# Interface edits in a minibinder against a cyanobacterial DUF4399 protein

A tryptophan, followed by two tyrosines on the same strand, marked the site on the target, a DUF4399 domain-containing protein from Cyanophyceae. The binder was a helical miniprotein of 75 residues.

Target sequence: MKLARLTIATATLLSLGSVLTASPARSDAGHGDHGGHTPAEVPHSDGGHGDGAHGHHTPLEVSADQPVPRVSLAIAADPIGGWNLQITTENWRFAPERVNTSSLSTEGHAHLYIDGEKVTRIYSEWYYLPSLPPGEHTLTVSLNANGHEALTYQGQPIEASVVVTVPAR

Starting binder: QSSKKEIIEILDKGIDYLEKILDSLDYKDNGKYNPARPKKLFNDLMNIVYELDGDPPEVKELIKKFAKFYRLFSR

Backbone model:
């Protein structure tokens, strides 16, 4: 099976996957806690900002008694088109095999935000982004536990950002 | 419940397709092999698994298959 045929089949399966994850339209109703740049980290009684009262969006604060997870993000153009993201971590690992299990602060997955909006979850050190519009974009990845919580340290999301400028065509 | 079973079947087929993709990839590194492209499909499937509620045995077996691919893709 040639790489070109593989790419076409992959795109078809990705379209099916997108349909199956039709949750985006439904999951965005009612809260804007994406990527931790303006988390509801200042808890306050104003607003009635509920996400189900028992929300899985409550942060997982990493204790100072352990090595603190760190993350960095790099981006490069893919030779065939699109962009390749590389996520490098310390004191933390991707653990897709443990998704939706009890949270550990030393493993999980990442969330990708582009210009402040959540785009997807990432379960490995590499992610292929098929396209970006022309212009300047800020890409942010944040670390999450497999029990759905964003990781924080000293009240701040554990995240990394990179700015990329996509030329006008 | 039947929609959940259908989703699991689609995910299982997606993993089988990933196995075929991985078997066909050239790891000789005639240039630098970049695993990002097949990992997007892996990530899309994991996002579906992420949305599955409960702890049915079929989902656990599916996650074990994903763990096998994750280790292969991380090399």

All structures and binding changes were computed, not measured. Each mutant was made from and compared with the incumbent, the best design up to that point.

## 1. K39Q/K40R

On binder helix 3, K39 rested on target W126, and K40 on target Y128 and P130. With both edits applied, predicted binding was greatly enhanced, and the mutant became the incumbent. In a shifted pose, Q39 hydrogen-bonded to target S124 and the E125 and W126 backbone, and R40 to target Y127 and the Y128 backbone. These branched polar groups probably suited the exposed strand better than lysine, although neither edit was tested alone.

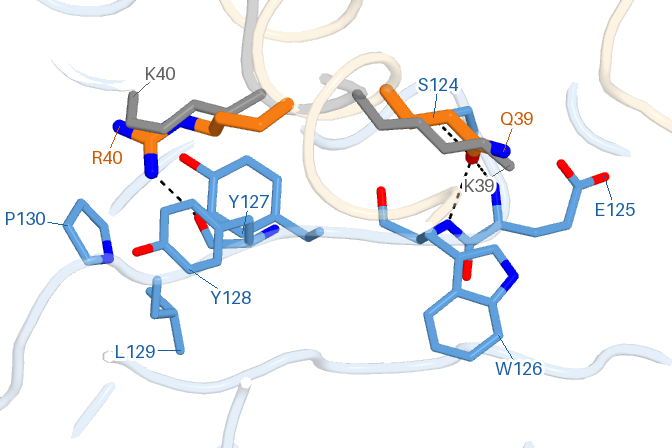
K39Q/K40R beside target S124 to P130, with old side chains gray, new ones orange and target residues blue. Dashes in these pictures mark polar contacts in a single prediction; only those that persist from model to model count as bonds in the text.

## 2. D44E/Y50D

In helix 3, D44 grazed target L14 and Y127, while Y50 contacted target V99, N100, R121 and H148. With the pair installed, the model indicated a superior binder, and both edits were kept. The binder docked differently: E44 had no stable partner, and D50 hydrogen-bonded to target N100 and Y123. A compact acceptor may have suited these polar loop residues.

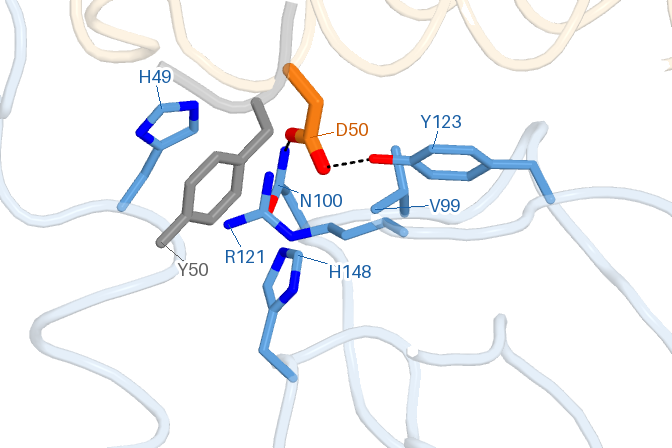
Y50D among target V99, N100, R121, Y123 and H148, with the old binder overlaid on the new pose.

## 3. L25M/M46L

L25 in helix 2 touched target R5, and M46 in helix 3 touched target Y123. The computed outcome was a decline. The pose moved, M25 made no lasting contact, and L46 met target V99 and Y123. Since leucine still reached this hydrophobic patch, the contacts offered no clear explanation.

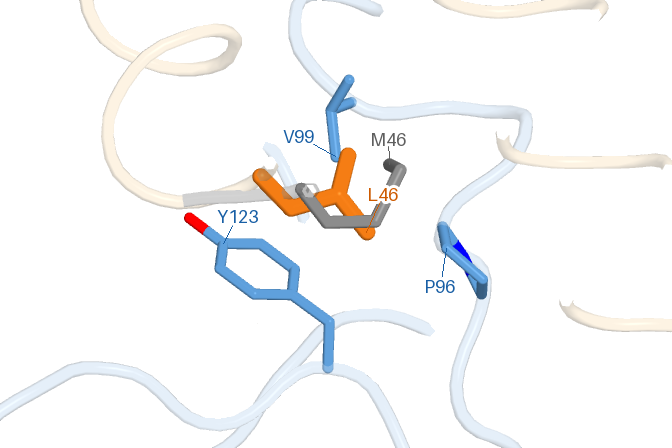
M46L near target P96, V99 and Y123.

## 4. S2Y/M46L

S2 in helix 1 had no regular partner, while M46 lay against target Y123. After the edits, predicted affinity was much lower, and the binder could not be placed reliably. M46L was shared with the previous mutant, so the steeper fall may have involved S2Y.

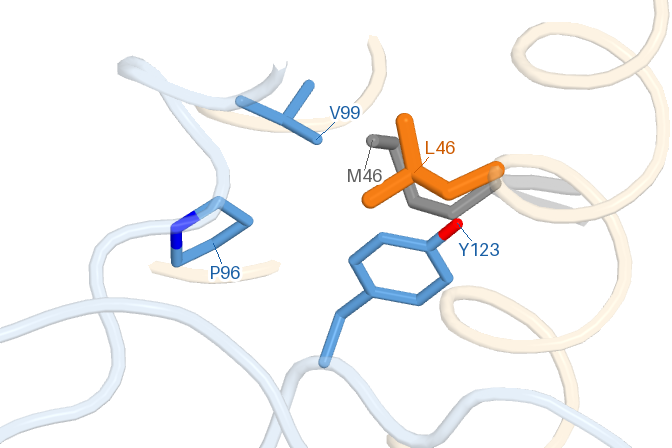
M46L overlaid on the earlier pose, near target P96, V99 and Y123.

## 5. D29E/L72P

D29 in helix 2 sat by target P79 and the similarly charged D78; L72 in helix 4 contacted target R5 and I8. With these edits applied, modelled binding was sharply reduced. The pose shifted, and neither new residue held a contact. Proline, which lacks a backbone hydrogen-bond donor, may have disrupted helix 4.

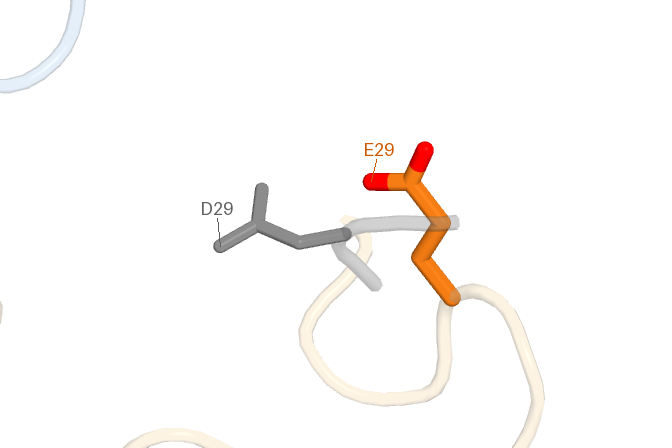
D29E, with no target residue near enough to draw.

## 6. A36L/R40L

In helix 3, A36 nestled against target N84, W126 and Y128, and R40 against target Y128 and P130. With both leucines installed, the binder was predicted to be far inferior. It adopted another pose, with L36 on target N84 and W126 and L40 on target Y127 and P130. Both had left target Y128, perhaps because of added bulk at 36 or the missing guanidinium at 40.

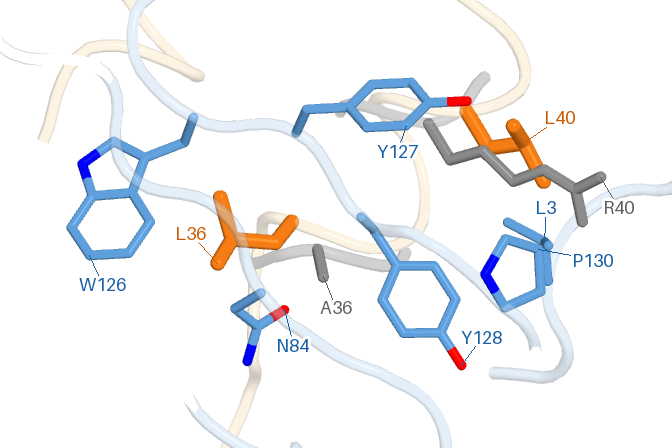
A36L/R40L near target N84, W126, Y127, Y128 and P130.

## 7. K65N/Y70I

In helix 4, K65 touched target S15, L16 and V19, while Y70 lay on target P96, S124 and E125, hydrogen-bonding to the last. The predicted outcome was a large decline. In the shifted pose, N65 only brushed target S15 and I70 was disengaged. Isoleucine probably could not replace the reach of tyrosine's ring and hydroxyl.

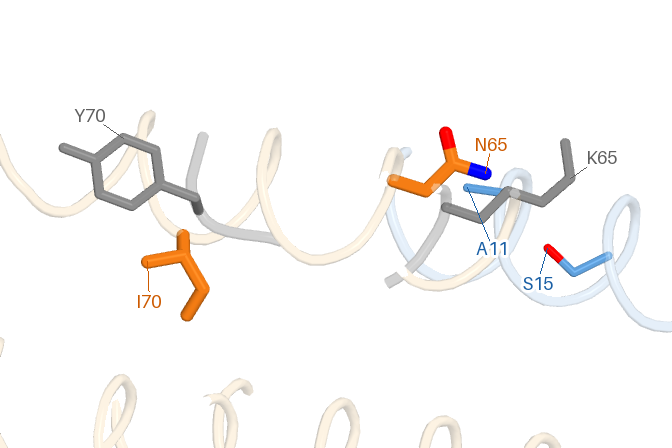
K65N/Y70I with target A11 and S15.

## 8. L11M/A36F

L11 in helix 1 contacted target L16 and L20, and A36 faced target N84, W126 and Y128. After the edits, computed affinity was far lower. The binder was repositioned, with M11 skimming target L16 and F36 lacking a stable partner. A phenyl ring was probably too large for alanine's niche.

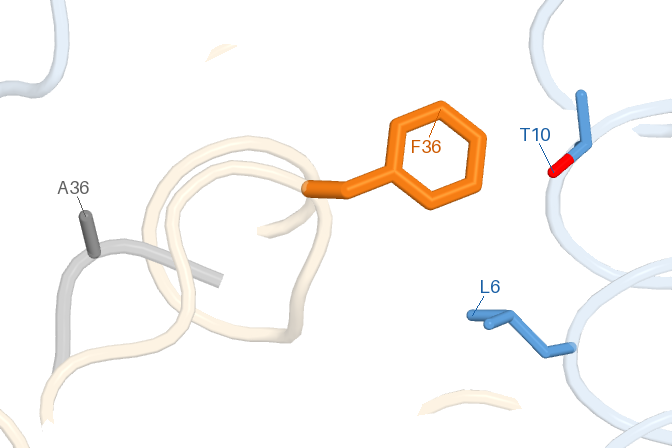
A36F with target L6 and T10.

## 9. L18K/F66W

L18 in helix 1 rested on target A9 and L13, and F66 in helix 4 on target L16. With both edits applied, expected binding was strongly reduced. The pose moved and neither position stayed in contact. Charge or extra bulk at these hydrophobic positions may have disturbed helix packing.

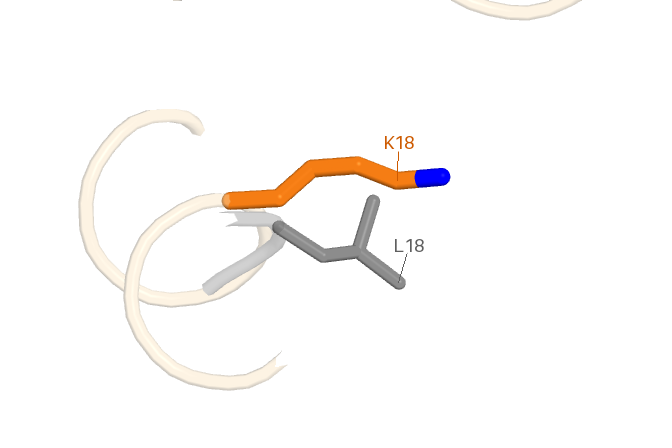
L18K, with no target residue within drawing range.

## 10. R40E/E51D

R40 contacted target Y128 and P130, while E51, at the end of helix 3, formed a salt bridge with target R121. With the pair installed, the model gave a markedly inferior binder. D51 kept the bridge and E40 still touched target Y128, but the pose shifted and binder Q39 lost its bond to the target E125 backbone. Charge reversal at 40 seemed the likelier cause, since a carboxylate cannot donate hydrogen bonds to the strand.

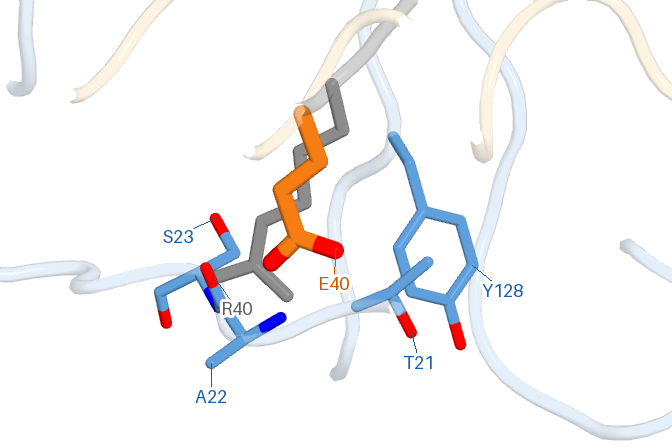
R40E with target T21, A22, S23 and Y128.

## 11. D29K/F42L

D29 lay near target D78 and P79, and F42 in helix 3 covered target P96, Y123 and S124. The result was a steep decline in predicted binding, and no dependable pose emerged. Losing the aromatic ring may have outweighed any relief of charge repulsion.

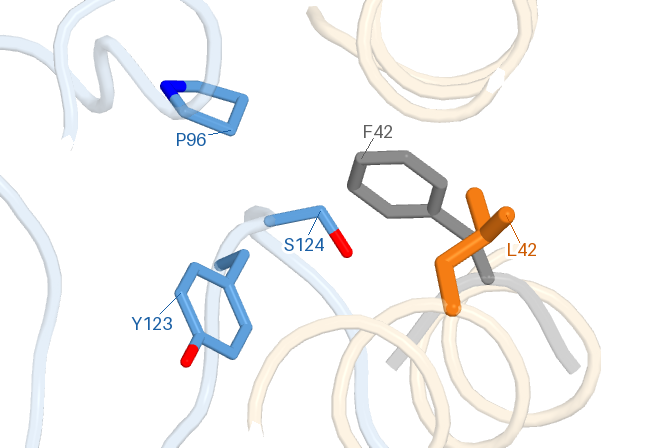
F42L overlaid on the earlier pose, near target P96, Y123 and S124.

## 12. N43S/M46L

N43, midway along helix 3, touched target I122 and Y127 and hydrogen-bonded to target S124 and the Y123 and W126 backbone; M46 met target Y123. After the edits, modelled affinity was lower. In a shifted pose, S43 kept only its links to target Y123 and Y127, while L46 touched target P96 and Y123. Serine was probably too short to replace the amide, though M46L may have contributed.

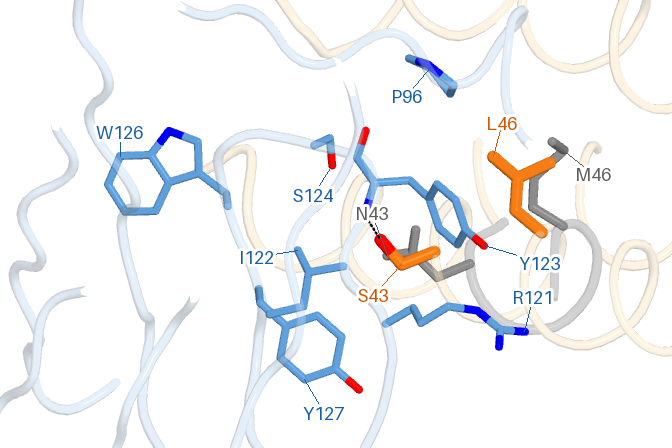
N43S/M46L near target P96, I122, Y123, S124, W126 and Y127.

## 13. Q1M/F69V

The binder's terminal Q1 had no consistent partner, and F69 in helix 4 touched target T12. With these edits applied, predicted binding was enhanced, making this mutant the incumbent. Neither new residue engaged the target, so direct contacts did not explain the gain. Removing the ring may have favored the different pose that appeared.

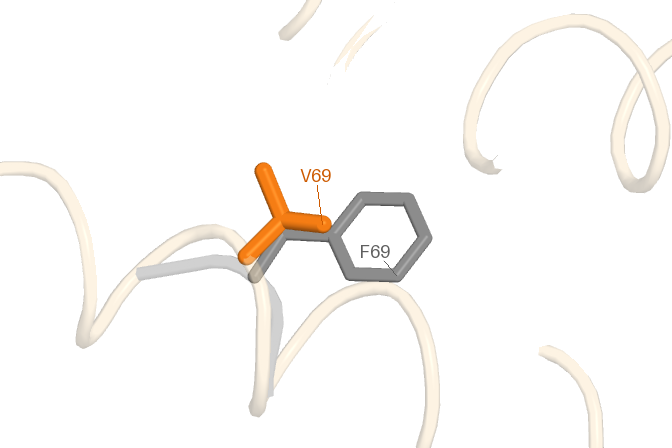
F69V, with no target residue close enough to show.

## 14. I21T/A36P

I21 in helix 1 had no persistent contact, while A36 adjoined target N84, W126 and Y128. With the pair installed, the binder was predicted to be inferior. P36 kept the same partners despite a shift in pose. The cost may have been internal, from proline's rigid backbone or poorer packing around T21.

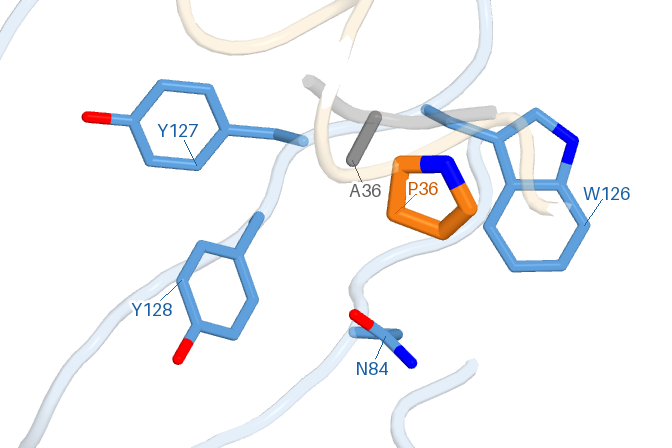
A36P near target N84, W126, Y127 and Y128.

## 15. A36P/D50E

A36 occupied the same niche, and D50 touched target V99 and hydrogen-bonded to target Y123 and H148. The computed outcome was a decline. P36 retained its partners, and E50 gained a salt bridge to target R121. However, the pose shifted and R121 lost its bonds to binder N47 and E51, suggesting that the longer acid competed with its neighbors. A cost from proline could not be excluded.

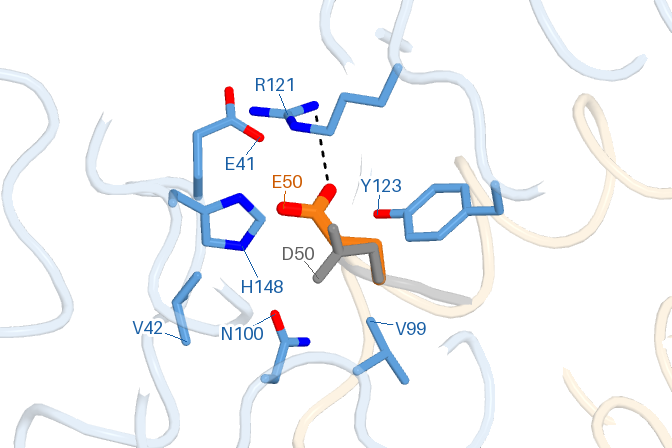
D50E among target V99, N100, R121, Y123 and H148.

## 16. N34L/P38Y

N34, in the loop before helix 3, hydrogen-bonded to target D78; P38, within that helix, had no stable partner. After the edits, predicted affinity was lower. Neither new residue engaged the target, and as the pose shifted, binder P35 left target W126 and binder Q39 lost its bond to the target E125 backbone. Removing the loop's amide may have loosened this end of the helix.

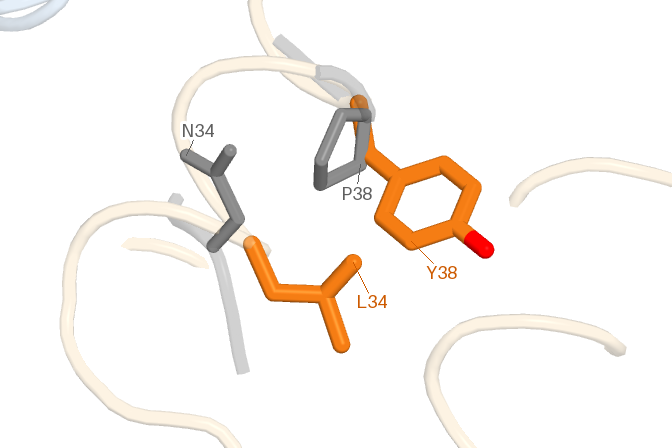
N34L/P38Y, with no target residue near enough to appear.

## What the target favored

The best design was mutant 13, which carried Q1M/K39Q/K40R/D44E/Y50D/F69V. It had a confidently modelled interface and was predicted to bind far better than the start.

Final binder: MSSKKEIIEILDKGIDYLEKILDSLDYKDNGKYNPARPQRLFNELMNIVDELDGDPPEVKELIKKFAKVYRLFSR

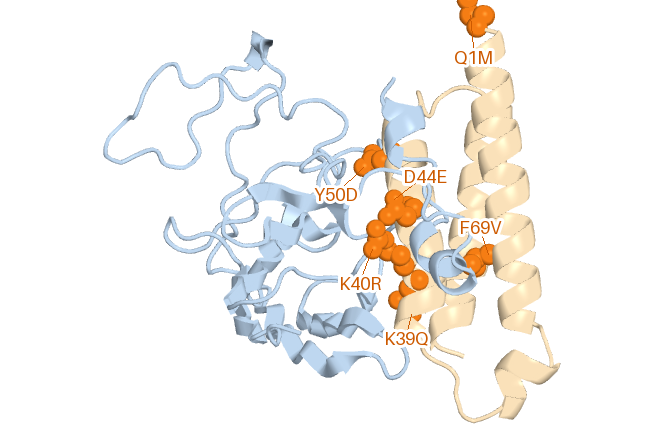
The final complex, with the target pale blue, the binder pale orange and side chains differing from the start as orange spheres.

The predictions favored an interface carried by binder helix 3, with hydrogen-bonding side chains at Q39, R40, N43 and N47 running along target T120 to Y128. Salt bridges flanked them, from binder R37 to target D78 and from binder E51 to target R121. Small A36 fitted against target W126, short D50 bonded to target Y123 and H148, and N34 added a bond to target D78. Binder F42, M46 and Y70 supplied large hydrophobic or aromatic surfaces around target P96.

The predictions disfavored binders with bulk or proline at 36, leucine or glutamate at 40, leucine at 34, 42 or 46, serine at 43, glutamate at 50 or isoleucine at 70, as well as those with lysine at 18 or proline at 72. Because every mutant carried two edits, these preferences at single positions remained inferences.